User: The target is a ketosteroid isomerase-like protein from Actinomycetes.

Target sequence: MPEAQIVFRAVDAQDLDTMTALFAADGRFIFGNQEPLVGIEAILGGNAAFFATVQGVAHRINRVFTVDATTIAETDVTYTRLDGKEVTLPTVSIWDVDAAGLITSYQVYADLGPVYAA

Starting minibinder: MSKLRKFLRKFFSKVKGYDDKGDVLRAMYELIKLRKNTSDPDERELIKYYMLKIILRYEHYIGPNFAFFARRSPLVGDDFDVNSPNDNLN

A model of the two together, with the target as the first chain:
Amino acid sequence: MPEAQIVFRAVDAQDLDTMTALFAADGRFIFGNQEPLVGIEAILGGNAAFFATVQGVAHRINRVFTVDATTIAETDVTYTRLDGKEVTLPTVSIWDVDAAGLITSYQVYADLGPVYAA
Amino acid sequence: MSKLRKFLRKFFSKVKGYDDKGDVLRAMYELIKLRKNTSDPDERELIKYYMLKIILRYEHYIGPNFAFFARRSPLVGDDFDVNSPNDNLN
């Protein structure tokens, strides 16, 4: 079971090696309303696109709930936009793991309206 | 920088021929791997420039959210052309 601190540290550091190791080979990653990214290559490629669109991202964990194989992490996420402006949003990340502790489904729930503002 | 610029032009020219989401996402993965292994700030900026080109050219595969973020980059100015293999960096 990956701890939320380990997951978000890897994302914040753009740590591709750790991110690859966290996911099951056929894992899914869903960001908001976008189509699922399925499989390691798609997940890393889609996250590469995300990393290219920000100067940085920083998660601050508020609460974490673990029920069976599911983790629910409530965070404040600060996005540093490519124009240098910072936007902090409340975000919920939910992931499921398999018997080996690898993430099979990872979904991010956030209202990105403020990031899109002019 | 000259070697990297030539590589990125060729790489992007190849990517322009892609018509599959998987191939486009793989191209993004290759560029972020390259960038992670690049320490020179100007070279890292050049790689990011080409990542933004792919995002904006392939918005229908990458997704409108990331394209919207990409458009906020100061690198995406008036002469930013998603069809050109060239960059406008020094």

All structures and binding outcomes here are computed, not measured.

What happens to affinity when F69V is introduced into the binder?

Reply: Predicted affinity holds steady. F69 rests against target T53, V115 and Y116; valine keeps T53 and Y116 and trades V115 for L82. The ring appears dispensable. The starting design remains the template, the best design so far, on which each mutant is built.

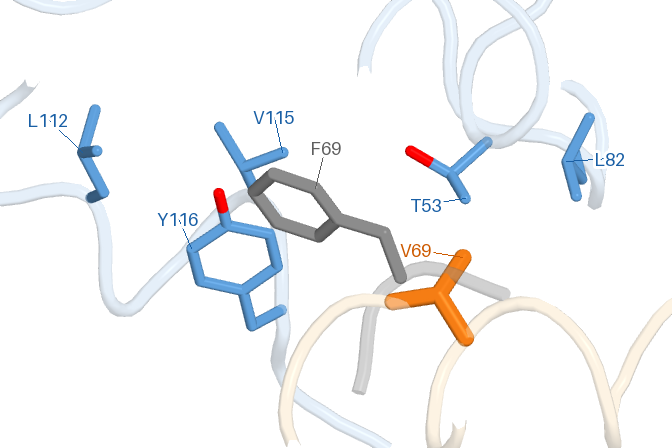
F69V beside target T53, L82, V115 and Y116, with the old side chain gray, the new one orange and target residues blue. The close-ups each come from a single predicted structure, whose polar contacts are dashed; only those that persist from model to model count as bonds in the text.

User: Do M51G, L52M and F66L together leave affinity intact?

Reply: No, predicted affinity drops. In the template, M51 meets target A48 and A52, L52 grazes target A52 and L82, and F66 sits against target F31, A49 and F50. The mutant cannot be placed reliably on the target, and no single replacement can be blamed.

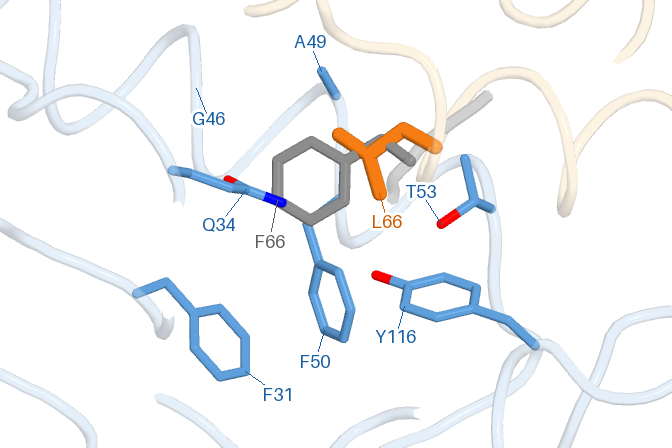
F66L near target F31, A49 and F50.

User: Rate M51L alone: helps, hurts, or neutral?

Reply: It hurts predicted binding, again leaving no dependable binding geometry. Flexible, unbranched methionine may fit over target A48 and A52 in a way that branched leucine cannot.

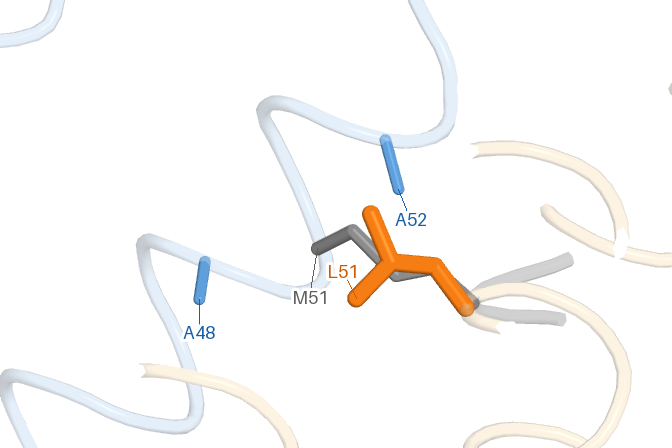
M51L facing target A48 and A52.

User: Is F69S tolerated without loss of affinity?

Reply: Yes, and predicted affinity even improves greatly. Serine retains target T53 and Y116 but gives up V115. Elsewhere, binder Y29, K36 and L52 gain contacts with target E41, L16 and A52, respectively. A small polar residue may let the helices settle more favorably than phenylalanine or valine does. This mutant becomes the template.

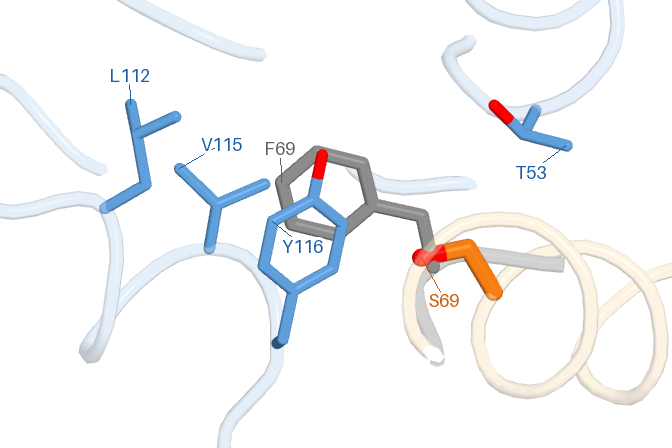
F69S beside target T53, V115 and Y116.

User: Is complex formation favored or disfavored by L52I?

Reply: Disfavored, in the prediction. Both side chains touch target A52, but binder S69 loses target Y116. Branching nearer the backbone may disturb how the helices sit.

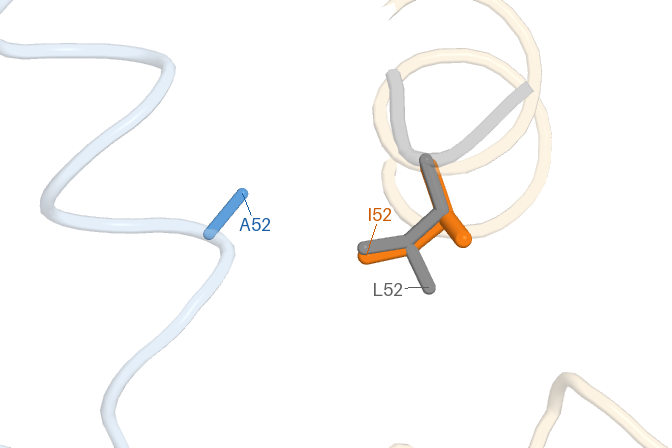
L52I next to target A52.

User: Can you tell me whether F66L alone improves or worsens binding?

Reply: Neither; predicted binding is about the same. Leucine keeps target A49 and F50 and exchanges Q34 for T53 and Y116. Binder I62 gains target A49, while binder I32 and S69 lose target F51 and Y116, respectively. These changes seem to balance, and the template keeps F66.

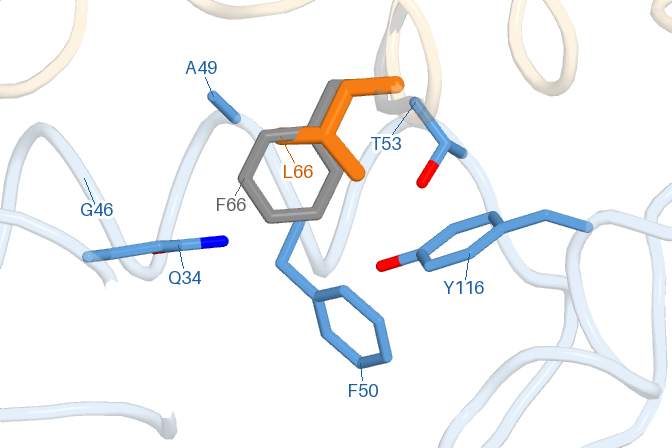
F66L among target Q34, A49, F50, T53 and Y116.

User: What happens to affinity when A70Y is introduced?

Reply: Predicted affinity falls sharply. A70 only skims target T53 and L82, and the mutant has no reliable placement. There may simply be no room for a large ring here.

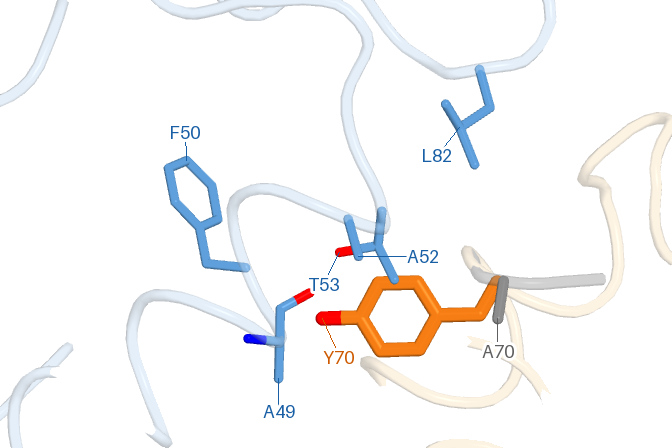
A70Y laid onto the earlier design's pose, near target T53 and L82.

User: Does I32H leave affinity intact?

Reply: Predicted affinity actually increases. Histidine preserves isoleucine's contacts with target L16, A48 and F51, and also reaches Q14, hydrogen bonding to its backbone. A ring that both packs and hydrogen bonds plausibly suits this edge of a nonpolar patch. Nearby, binder Y29 trades target E41 for L16. I32H joins F69S in the template.

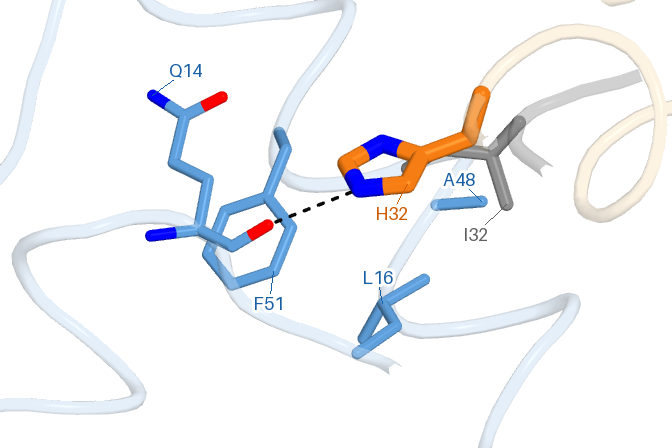
I32H among target Q14, L16, A48 and F51.

User: Rate F66L on this template: helps, hurts, or neutral?

Reply: Neutral again, as modelled. Leucine loses target Q34 but holds A49, F50 and T53, and binder I55 gains target A49. The patch does not seem to need an aromatic ring. The template is unchanged.

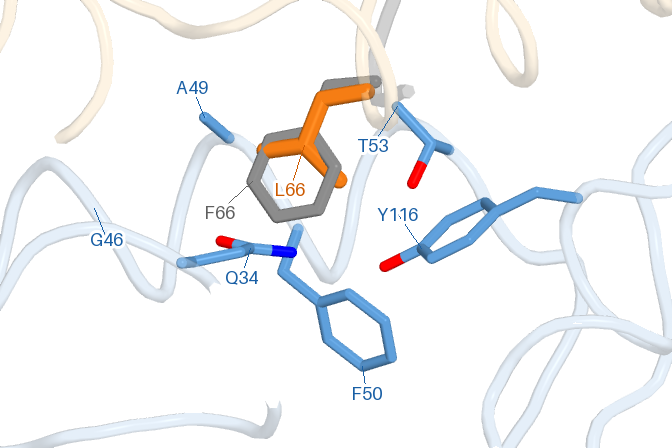
F66L beside target Q34, A49, F50 and T53.

User: Is Y29F tolerated without loss of affinity?

Reply: Yes, with predicted affinity essentially unchanged. Either ring lies against target L16 and L44, suggesting that the hydroxyl adds little. The template keeps Y29.

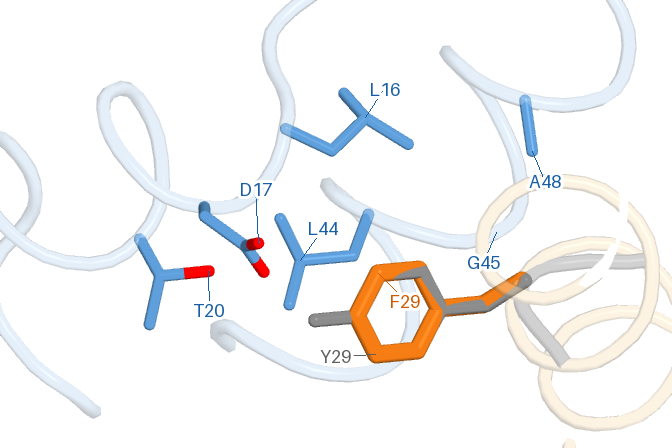
Y29F near target L16, D17 and L44.

User: Is complex formation favored or disfavored by I55Y?

Reply: Strongly disfavored, by prediction. Isoleucine only brushes target A49, A52 and T53, whereas tyrosine presses against A49 and T53. Despite some gains elsewhere, binder F66 loses target A49 and binder S69 loses target T53. The ring probably crowds its neighbors off that surface.

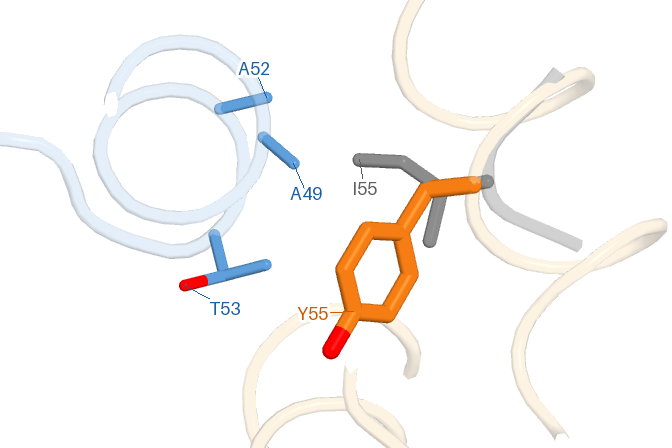
I55Y facing target A49, A52 and T53.

User: Can you tell me whether S69Y, A70F and R72Y together improve or worsen binding?

Reply: They greatly worsen predicted binding, and the binder shifts. R72 has a salt bridge to target D83 and hydrogen bonds to the backbone of target V115, Y116 and A117; Y72 finds no stable partner. Position 69 leaves target T53 for L112, G113 and Y116, while F70 occupies target T53, L82 and Y116. Added bulk and lost polar bonds could both contribute.

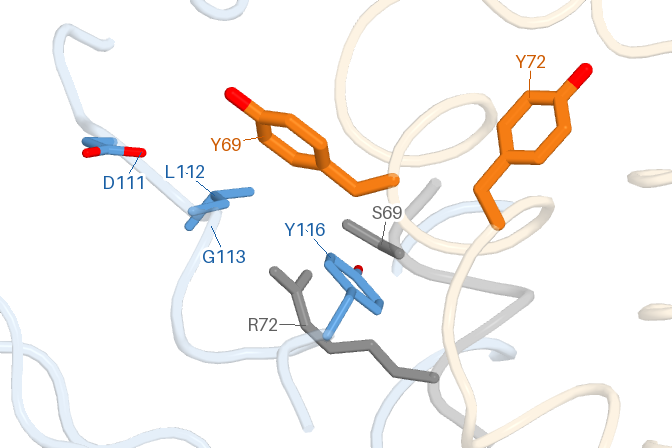
R72Y and S69Y near target L112, G113 and Y116, with the old binder laid onto the new pose.

User: What happens to affinity with L25M, F68W and S73W?

Reply: Predicted affinity falls steeply. M25 adds target G46 to A42 and G45, W68 stays on target Y116 and bonds to its backbone, and W73 stays on target L82. However, binder K48 loses its hydrogen bond to target A52, and binder R72 loses packing against target D83. These mixed changes do not clearly explain so large a drop.

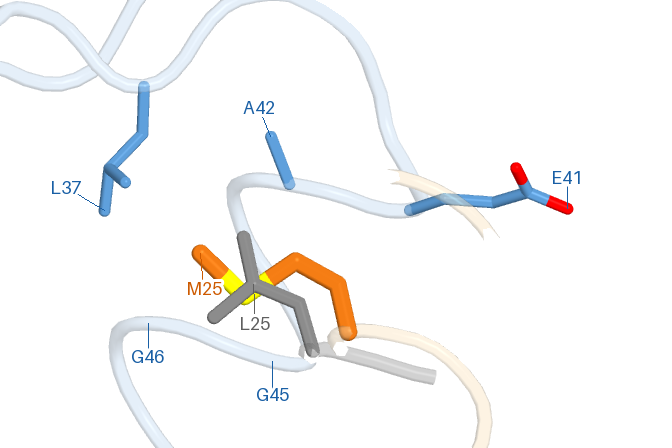
L25M beside target A42, G45 and G46.

User: Do H32V, F66V and R72H leave affinity intact?

Reply: No, predicted affinity drops sharply. V32 keeps target L16 and A48 but loses F51 and the Q14 hydrogen bond. V66 retains only target A49 and F50, and H72 makes no lasting contact. All three shorter side chains give something up, but their effects cannot be separated.

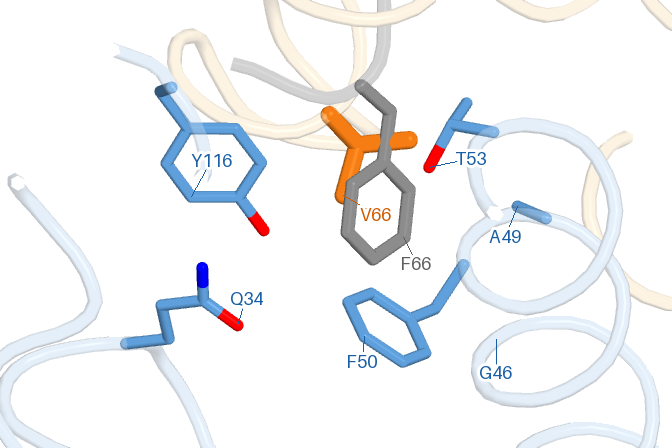
F66V near target Q34, A49, F50 and T53.

User: Rate K48L, F66L and F68A together: helps, hurts, or neutral?

Reply: The combination helps predicted binding. L48 touches target A52 without lysine's hydrogen bond, L66 holds target A49, F50 and T53, and A68 nearly lets go of target Y116. Binder L52 and I55 gain target L82 and A49, respectively, although binder R72 loses its salt bridge. Since F66L alone is neutral, the gain probably involves one or both of the other replacements, perhaps through closer nonpolar packing. All three enter the template.

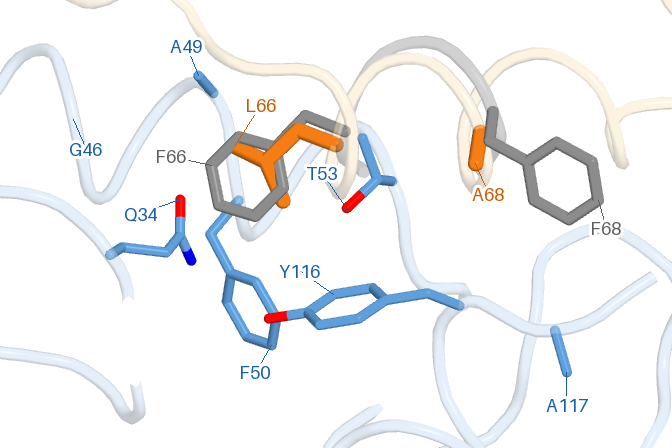
F66L and F68A near target A49, F50, T53 and Y116.

User: Is M28V tolerated without loss of affinity?

Reply: Yes, predicted affinity stays level. Valine keeps target A49 and adds A48, while binder L66 loses target T53, apparently an even trade. The template keeps M28.

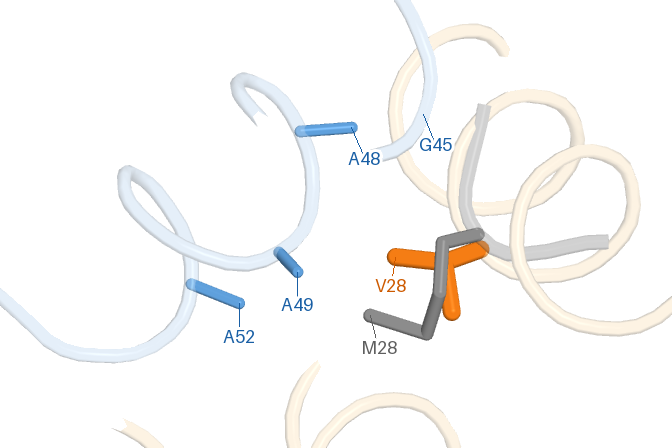
M28V facing target A48 and A49.

User: Is complex formation favored or disfavored by L66Y?

Reply: Neither, according to the prediction. Tyrosine adds target Q34 and Y116 to the A49, F50 and T53 that leucine covers, but the extra reach brings no evident benefit. The template keeps L66.

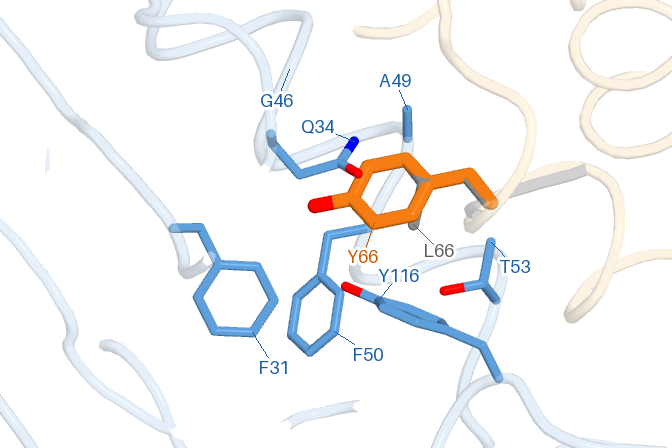
L66Y among target Q34, A49, F50, T53 and Y116.

User: Which design ranks best overall?

Reply: The template carrying I32H, K48L, F66L, F68A and F69S. It is predicted to bind far better than the start, with a confidently modelled interface.

Its sequence: MSKLRKFLRKFFSKVKGYDDKGDVLRAMYELHKLRKNTSDPDERELILYYMLKIILRYEHYIGPNLAASARRSPLVGDDFDVNSPNDNLN

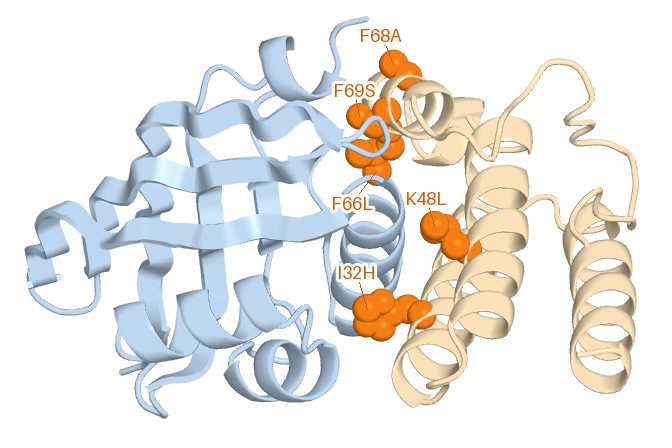
The whole final complex, with the target pale blue, the binder pale orange and side chains that differ from the start as orange spheres.

User: What does this target want from a binder?

Reply: The predictions favor closely fitting nonpolar side chains along the target's alanine-rich helix, from A42 to T53. Binder L25, M28, L48, M51, I55 and L66 cover it, while binder Y29 spans target L16 and L44. Position 66 accepts leucine, phenylalanine or tyrosine, 29 tyrosine or phenylalanine, and 28 methionine or valine. Others are stricter: 51 prefers methionine to leucine, and 52 leucine to isoleucine.

Around that core, the predictions favor small, polar serine at binder position 69, against target T53, and histidine at 32, bonding to the backbone of target Q14. Binder R26 pairs with target E41, and R72 bonds to the backbone of target A117. R72 looks worth keeping, though it is only replaced alongside other residues.

The predictions argue against tyrosine at binder positions 55 or 70, and against adding several large rings across 68 to 73. Fit appears to matter more here than extra contact.